# Nanobody variants against ferrous iron transport protein A

The target is ferrous iron transport protein A from Brevundimonas.

Target sequence: MTEIITLSRARRGQGGRIHAVEAIEANPADALELERRLLEFGLVEGARVQMIHEGPVGRDPVVLDVEGMRIALRRHEVRGLSLALTGTDAAE

Starting nanobody, numbered sequentially along the chain: ELQLVESGGGLVQAGGSLTVSCAASGRTFDIRAMGWSRQAPGKERELVAVILSSGETSYADTVKGRFTISRDNAKNTLYLQMNSLKPEDTAMYYCAALSRRDLGNLYWGQGTQVTVSG

Modelled complex:
Amino acid sequence: MTEIITLSRARRGQGGRIHAVEAIEANPADALELERRLLEFGLVEGARVQMIHEGPVGRDPVVLDVEGMRIALRRHEVRGLSLALTGTDAAE
Amino acid sequence: ELQLVESGGGLVQAGGSLTVSCAASGRTFDIRAMGWSRQAPGKERELVAVILSSGETSYADTVKGRFTISRDNAKNTLYLQMNSLKPEDTAMYYCAALSRRDLGNLYWGQGTQVTVSG
């Protein structure tokens, strides 16, 4: 059984594989640019991701481990990503 | 090596409809997102519709409700159905694709001219 959650609901230490990537923006230019930026960071379906840290103000920025590399993103940039939970914290 | 070729442009009366197509060839497996831009003489290029890797679509306010973007993955072809056309829609329409290769660079076609008279 695989649980799917939005990445913004993931707690520190939770990880899994990206299930879906939606570049949620109102206009097409912003949506395409967000899709491009997510692609640049390796945030694509099947990528291994773990929530590492959230900043002190507004739980922002979000620090993720993506295939072994740490990246920082704004919370609004990841609101369309979902995670198929796997590994230790997802199973716990 | 991804190539995009548009077709289906032409002259159409105001209030009419037209479908433009974009055939993708080459490294089509690398395509993440596709879209349509247009450029009228003396105007900036405007991205009017996109279909994202998720299948979600987004439209510029100027075409919402009149234009529909769709993609046939079996044929590697992108479509733009344009209804209720206005003279303001007159432009060269360009197909665009976002590839996972080449650092996320956009690929562009040559364009197809749509002219709305009346």
């Amino acid at each position: 059984m695989t649980e799917i959650i939005t990445l913004s609901r993931a707690r520190r230490g939770q990880g899994g594989r990206i299930h879906a990537v939606e570049a949620i923006e109102a206009n097409p230019a912003d949506a395409l640019e967000l899709e491009r930026r997510l692609l640049e960071f390796g945030l694509v379906e099947g990528a291994r991701v773990q929530m590492i840290h959230e900043g002190p103000v507004g739980r922002d920025p979000v620090v993720l481990d993506v295939e072994g590399m740490r990246i920082a993103l704004r919370r609004h940039e990841v609101r369309g990503l979902s995670l198929a939970l796997t590994g230790t914290d997802a199973a716990e | 090596e991804l190539q995009l070729v548009e077709s289906g442009g032409g002259l159409v009366q105001a209030g009419g409809s037209l479908t433009v197509s974009c055939a993708a060839s080459g490294r089509t497996f690398d395509i993440r997102a596709m879209g349509w831009s247009r450029q009228a003489p003396g105007k900036e290029r405007e991205l009017v519709a996109v279909i994202l890797s998720s299948g979600e679509t987004s439209y510029a306010d100027t075409v919402k409700g009149r234009f529909t973007i769709s993609r046939d993955n079996a044929k590697n072809t992108l479509y733009l159905q344009m209804n209720s056309l206005k003279p303001e829609d007159t432009a060269m329409y360009y197909c665009a694709a976002l590839s996972r290769r080449d650092l996320g660079n956009l690929y562009w076609g040559q364009g197809t001219q749509v002219t709305v008279s009346g």

All structures and outcomes here are model predictions, so experiments might show something different.

## Mutant 1: L98->W

Binder L98, in CDR3, rests against the target's helical residues L32, E35, R36 and L39, and the edit enlarges it to tryptophan. The mutant scores below the running best, which is the starting design. No reliable bound pose is predicted, so the new contacts are unknown. The indole ring may be too large for the space that leucine fills.

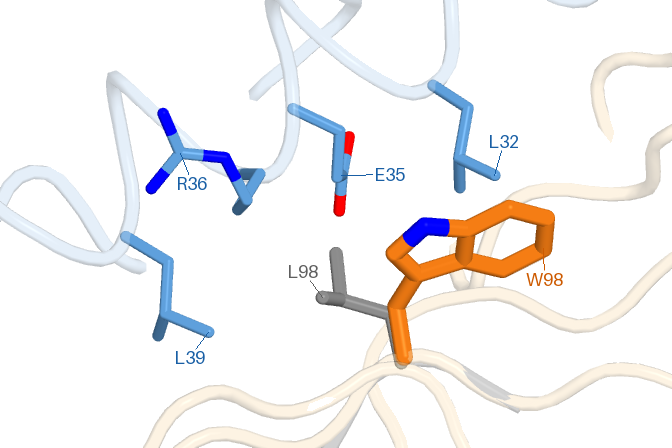
Binder L98->W overlaid on the earlier pose, with the old side chain gray, the new one orange, and target L32, E35, R36 and L39 blue. These views use one predicted model apiece and draw its polar contacts as dashes; the text follows the consensus of the predictions, so the two can differ.

## Mutant 2: A33->I and L52->I

Two binder residues become isoleucine: A33 in CDR1, which grazes target L32 and E35, and L52 in CDR2, which lies against target A23 and A31. The pair scores below the running best and cannot be placed with confidence. Either added bulk at 33 or branching closer to the backbone at 52 could disturb the fit.

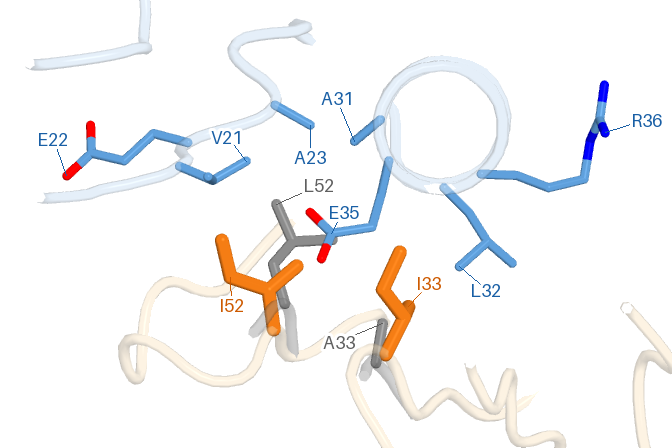
Binder A33->I and L52->I overlaid on the earlier pose, near target A23, A31, L32 and E35.

## Mutant 3: L52->D and L98->K

Aspartate replaces binder L52, which touches target A23 and A31, and lysine replaces binder L98, which touches target L32, E35, R36 and L39. This mutant scores below the running best. Its pose is uncertain, but both edits put a charge where leucine covers largely nonpolar surface, and stripping water from a charged group is costly.

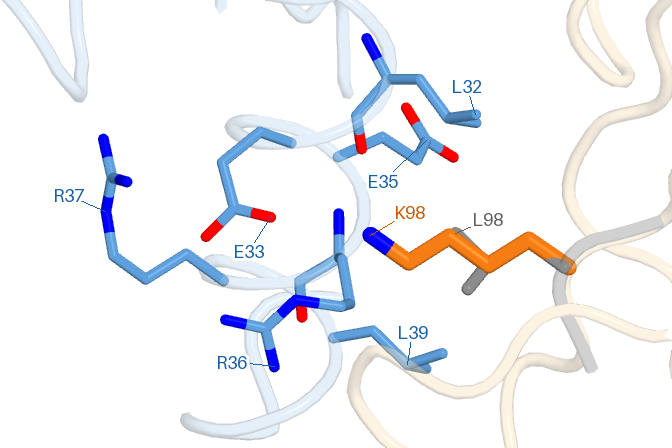
Binder L98->K overlaid on the earlier pose, with target L32, E35, R36 and L39.

## Mutant 4: L52->W and S99->Y

Aromatic rings replace binder L52, which meets target A23 and A31, and binder S99, a CDR3 residue that only brushes target L39. The result scores below the running best, with no dependable pose. Crowding is a plausible cause, though it cannot be assigned to either ring alone.

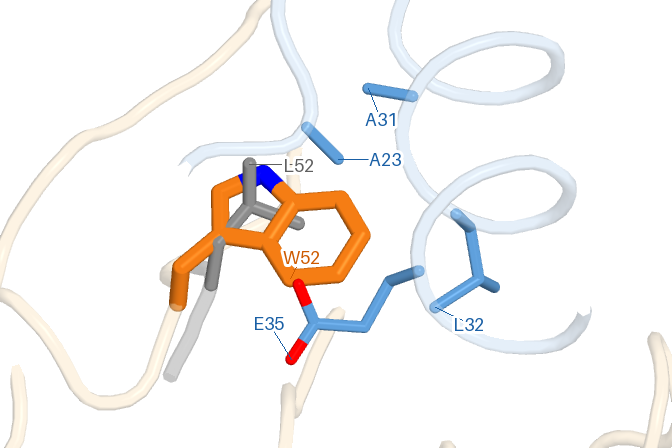
Binder L52->W overlaid on the earlier pose, beside target A23, A31, L32 and E35.

## Mutant 5: R32->Y

In CDR1, binder R32 lies along target L39 and V44 and forms a salt bridge with target E45. With tyrosine there, the design scores below the running best, and its placement is unresolved. Tyrosine removes the charge and puts a rigid ring in place of a flexible chain, and either change might be responsible.

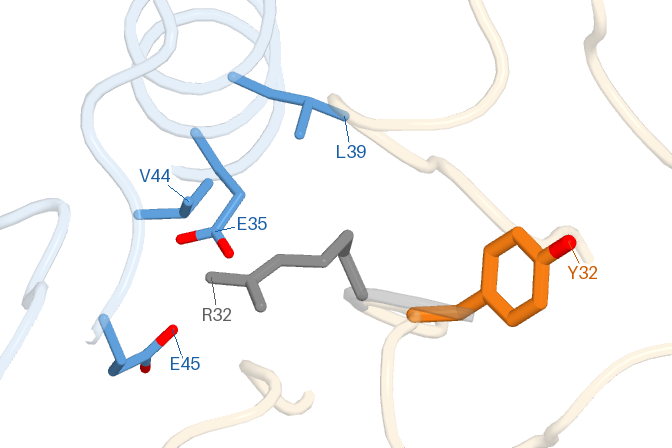
Binder R32->Y overlaid on the earlier pose, with target E35, L39, V44 and E45.

## Mutant 6: A33->R

The methyl group of binder A33, in faint contact with target L32 and E35, gives way to a long, positive side chain. The mutant scores below the running best. No trustworthy pose emerges. Although arginine could in principle pair with target E35, there may be too little room for it here.

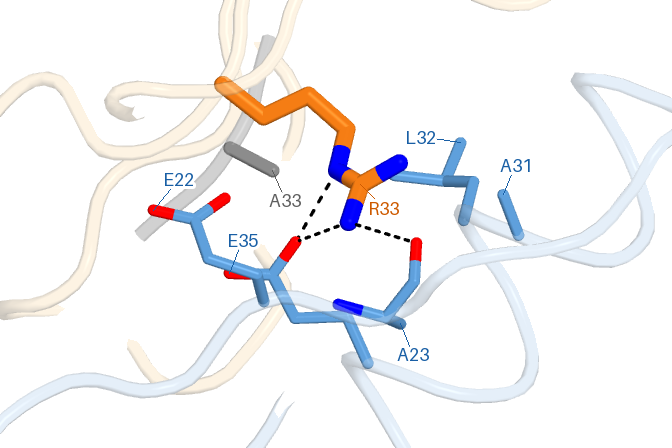
Binder A33->R with target E22, A23, A31, L32 and E35.

## Mutant 7: L52->W and L103->Y

Tryptophan replaces binder L52 against target A23 and A31, while tyrosine replaces binder L103, a CDR3 residue with no consistent target contact. Together they score below the running best, and the bound arrangement is unclear. The tryptophan shared with mutant 4 suggests a size limit at 52, but neither mutant isolates it.

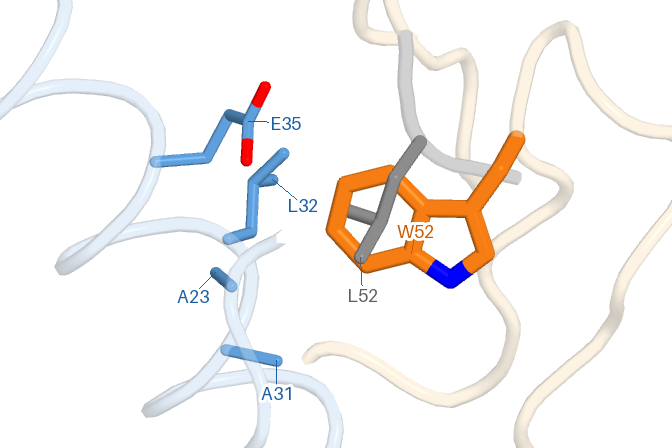
Binder L52->W among target A23, A31, L32 and E35.

## Mutant 8: S53->N

Binder S53, in CDR2, forms a hydrogen bond with target E35, and the edit exchanges its hydroxyl for an amide. The mutant scores about level with the running best, so serine stays.

N53 makes no steady contact. Elsewhere, binder R32 gains a salt bridge with target E35, binder L103 reaches target L39, and binder L52 trades target A31 for E22. These adjustments may offset the lost bond.

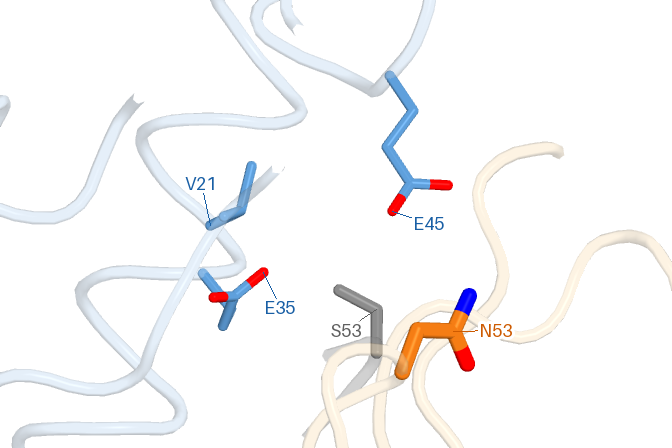
Binder S53->N with target V21, E35 and E45.

## Mutant 9: Y59->F

This edit removes the hydroxyl from binder Y59, a CDR2 residue that skims target A26 and P28. The design scores much the same as the running best, and the edit is not kept. F59 still brushes target P28, which suggests that the hydroxyl adds little at this edge of the interface.

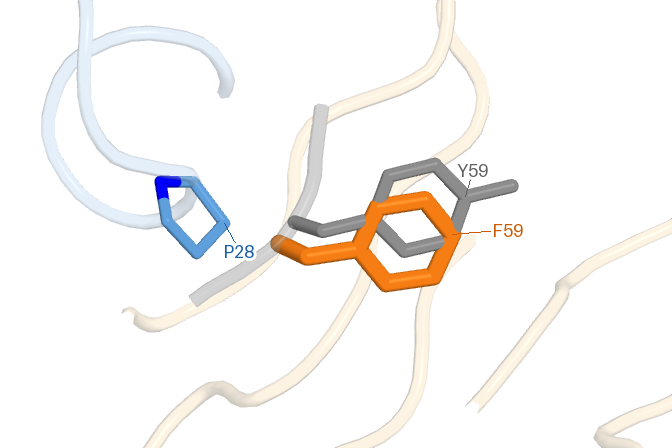
Binder Y59->F beside target P28.

## Mutant 10: V50->K and L52->N

In CDR2, binder V50 sits against target P28, and binder L52 against target A23 and A31. Changed to lysine and asparagine, they give a design that scores below the running best and has no well-defined pose. Proline and alanine side chains offer no hydrogen-bond partners, so polar replacements probably give up hydrophobic contact for little return.

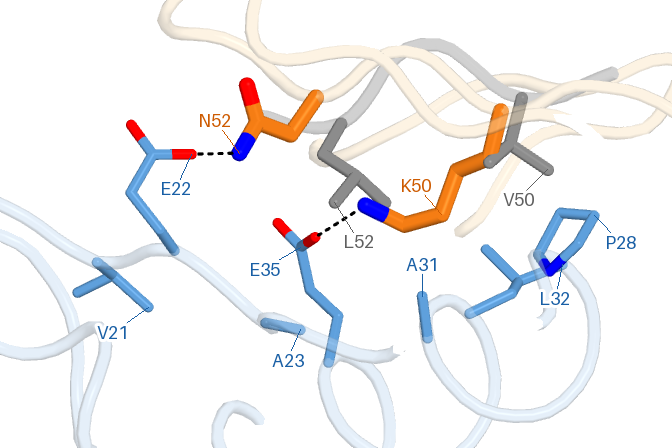
Binder V50->K and L52->N with target A23, P28, A31 and L32.

## Mutant 11: E56->S

Binder E56, in CDR2, holds its negative charge close to that of target E22, and the edit substitutes a short, neutral serine. This mutant scores far above the running best and takes its place.

S56 forms a hydrogen bond with target E22. Binder L52 now reaches target E35, binder S53 adds a backbone hydrogen bond to the same residue, and binder L103 settles on target L39. Binder R32 loses its salt bridge with target E45, and binder R100 leaves target L39. The likely source of the gain is the exchange of a repulsion for a hydrogen bond, which may let CDR2 sit more snugly.

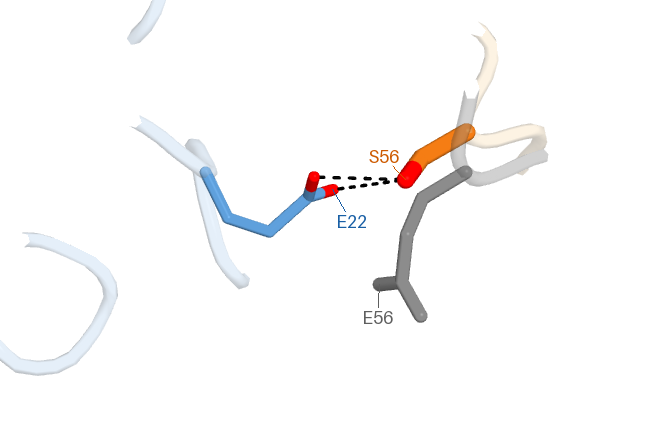
Binder E56->S next to target E22.

## Mutant 12: L52->M

With S56 carried forward, binder L52 contacts target A23, A31 and E35. Methionine, similar in size but unbranched, scores below the running best in this position.

M52 keeps only the contact with target A31. The hydrogen bonds from binder S53 to target E35 and from binder S58 to target A26 disappear, although binder R32 gains salt bridges with target E35 and E45. Hydrophobicity alone seems insufficient, and leucine's shape may help hold the surrounding loop in position.

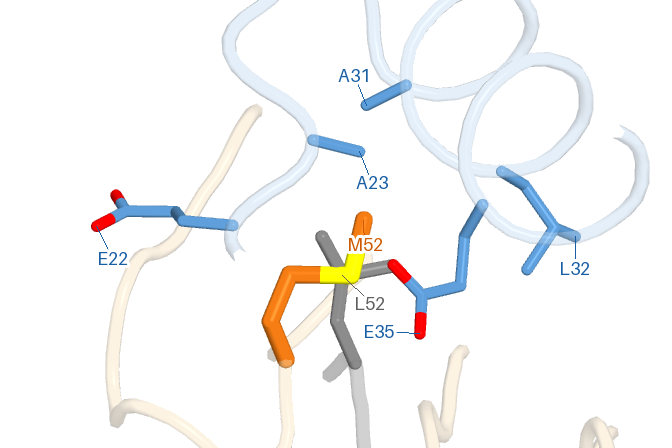
Binder L52->M with target A23, A31, L32 and E35.

## Mutant 13: L98->Q

Binder L98, which in the running best lies against target L32 and R36, becomes glutamine. The mutant scores far below the running best, and no reliable pose is found. Because glutamine is close to leucine in size, the result points to a need for nonpolar surface against the target's leucine and the aliphatic part of its arginine.

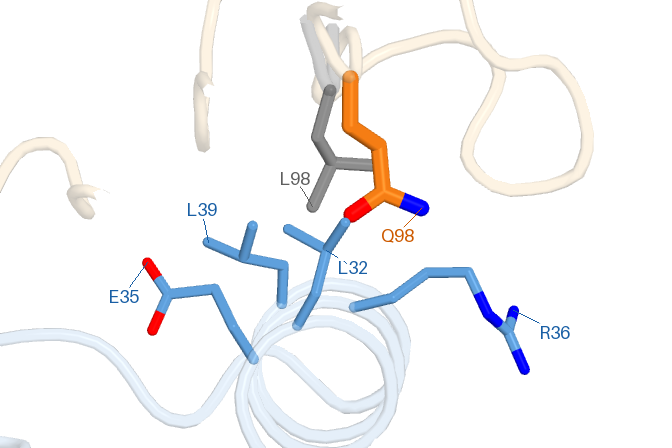
Binder L98->Q overlaid on the earlier pose, with target L32, E35, R36 and L39.

## Mutant 14: S58->G

In CDR2, binder S58 forms a hydrogen bond with the backbone of target A26 and leans on target P28. Removing its side chain yields a design that scores below the running best.

G58 hardly reaches target P28, and target E35 loses both its contact with binder L52 and its backbone hydrogen bond with binder S53. New salt bridges from binder R32 to target E35 and E45 do not make up the difference. Lost packing and a more flexible backbone are both plausible causes.

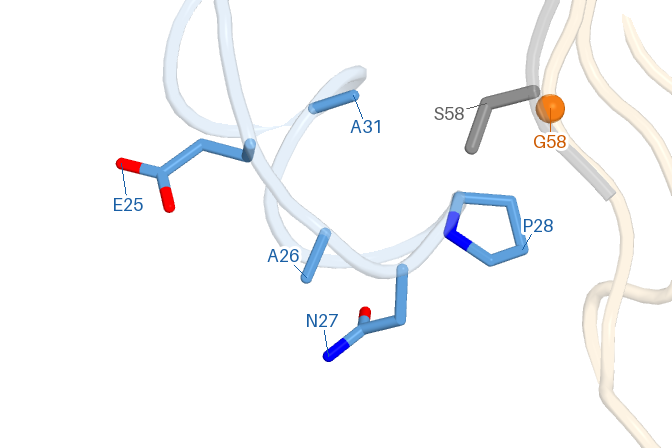
Binder S58->G near target E25, A26, N27, P28 and A31.

## Mutant 15: S58->K

The same binder serine, bonded to the target A26 backbone and touching target P28, now becomes lysine. The design scores above the running best, and K58 is carried forward with S56.

K58 lacks the hydrogen bond but still lies against target P28. Binder V50 gains contact with target L32 and binder R32 regains its salt bridge with target E45, while target E35 loses the same two contacts as in mutant 14. Set beside glycine, lysine suggests that a side chain covering P28 matters more than the bond to A26.

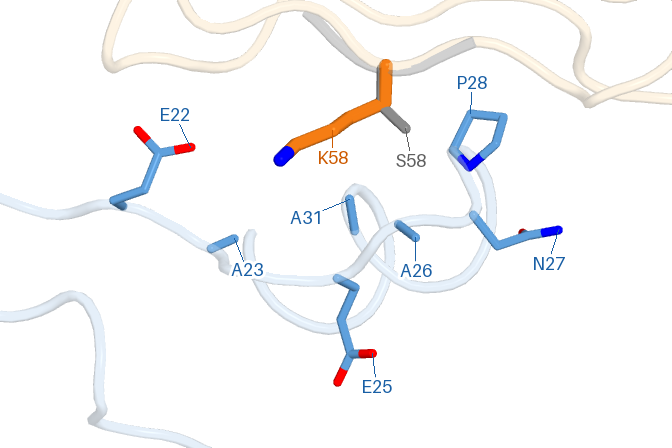
Binder S58->K with target E22, E25, A26, N27 and P28.

## Mutant 16: A33->D and Y59->L

Both edits fall on light contacts: binder A33 with target L32 and E35, and binder Y59 with target A26 and P28. The double mutant scores below the running best.

D33 presses against target L32 and E35, bringing two negative charges together, while L59 remains marginal. Binder S53 loses a hydrogen bond to target E35, binder L52 shifts from target A31 to E35, and binder A60 meets target P28. Repulsion at 33 is the likeliest explanation, though an effect of L59 cannot be excluded.

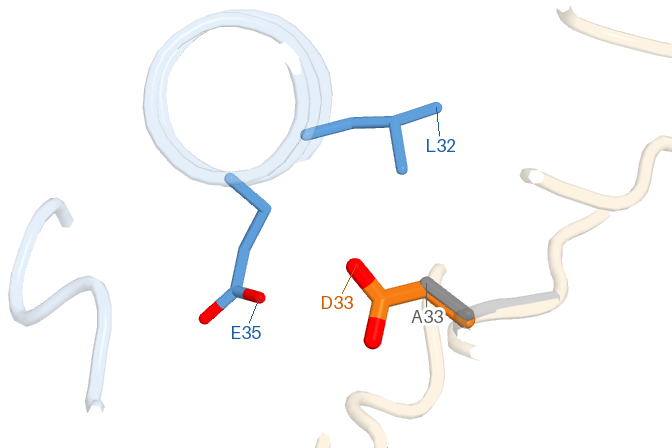
Binder A33->D beside target L32 and E35.

## Mutant 17: L98->R and S99->F

Arginine replaces binder L98, now in contact with target L32, E35, R36 and L39, and phenylalanine replaces binder S99, at the fringe of target L39. This combination scores below the running best.

R98 touches target L32 and R36 and forms a hydrogen bond with the L32 backbone, while F99 finds no lasting partner. Binder L52 and S53 gain contacts, but binder R32 loses its bridge to target E45 and binder V50 leaves target L32. A positive charge beside target R36 may cost more than the new bond returns, although the two edits are not separated.

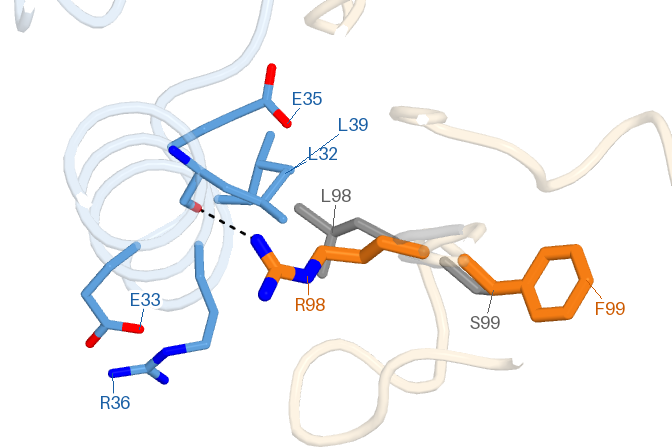
Binder L98->R and S99->F with target L32, E35, R36 and L39.

## Mutant 18: R32->A and K58->N

Binder R32, which forms salt bridges with target E35 and E45 and lies along target L39 and V44, is cut back to alanine. Binder K58, resting on target P28, becomes asparagine. The mutant scores above the running best, and both edits are kept.

A32 only grazes target E35 and L39. N58 forms a hydrogen bond with the backbone of target E25 and fits against target N27, P28 and A31. Binder L52 gains target A23 and E35, and binder S53 recovers its backbone hydrogen bond to E35, while binder L98 loses target L39. A closer fit of CDR2 may outweigh the lost salt bridges, but neither edit can be credited alone.

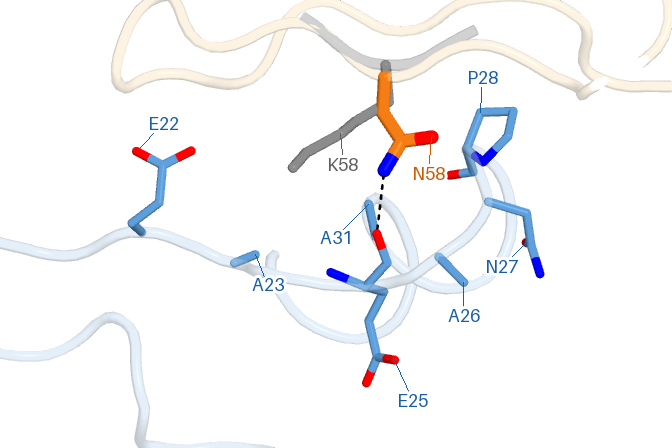
Binder K58->N with target E25, N27, P28 and A31.

## Mutant 19: L52->R

Binder L52, lodged against target A23, A31 and E35, is changed to arginine. The result scores below the running best, so leucine stays.

R52 forms a salt bridge with target E35 but gives up leucine's packing. Binder S54 and S56 both lose their hydrogen bonds to target E22, with S56 now touching target A23, and binder N58 shifts its bonding from the backbone of target E25 to those of I24 and A26. One ion pair apparently does not repay the lost packing and the disturbed hydrogen bonds.

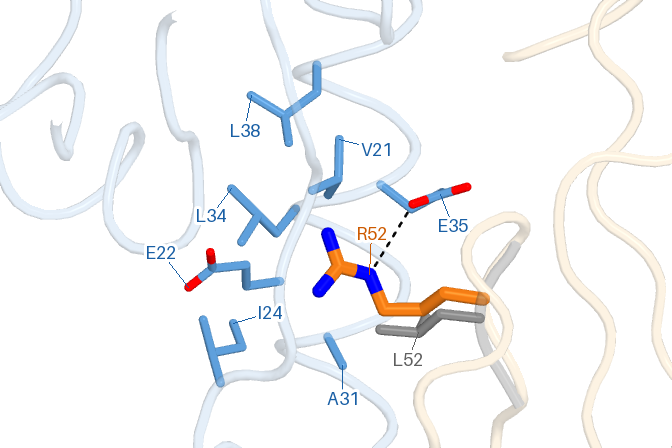
Binder L52->R with target E22, I24, A31 and E35.

## The design with R32->A, E56->S and S58->N

The overall best is mutant 18, which scores far above the starting design. Its interface is predicted with moderate confidence.

Final sequence: ELQLVESGGGLVQAGGSLTVSCAASGRTFDIAAMGWSRQAPGKERELVAVILSSGSTNYADTVKGRFTISRDNAKNTLYLQMNSLKPEDTAMYYCAALSRRDLGNLYWGQGTQVTVSG

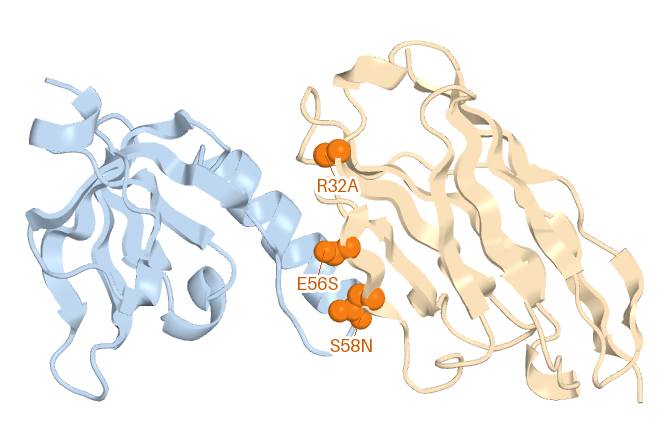
The whole final complex, with the target pale blue, the binder pale orange, and the side chains that differ from the start as orange spheres.

## What this target wants from a binder

The predictions favor a nonpolar core of moderate-sized side chains. Binder L47, V50 and A60 cover target P28, while binder L47, V50, L98 and L106 gather around target L32, and binder L103 extends the contact to target R36, L39 and E40. Leucine is the preferred residue among those tried at binder positions 52 and 98. Methionine and arginine at 52, and tryptophan and especially glutamine at 98, each score below it as single edits.

Around this core, the predictions favor small, neutral hydrogen-bonding residues in CDR2: binder S53 facing target E35, and binder S54 and S56 facing target E22. Position 56 gives the largest gain, whereas 53 tolerates asparagine. Binder position 58 appears to need a side chain that covers target P28, and asparagine there also reaches the backbone of the target loop.

The features to avoid, by these predictions, are negative charge beside target E22 and probably E35, bulky or polar replacements for the core leucines, glycine at binder position 58, tyrosine at 32, and larger residues in place of alanine at 33. Salt bridges appear optional, since the best design relies on close packing and hydrogen bonds without any.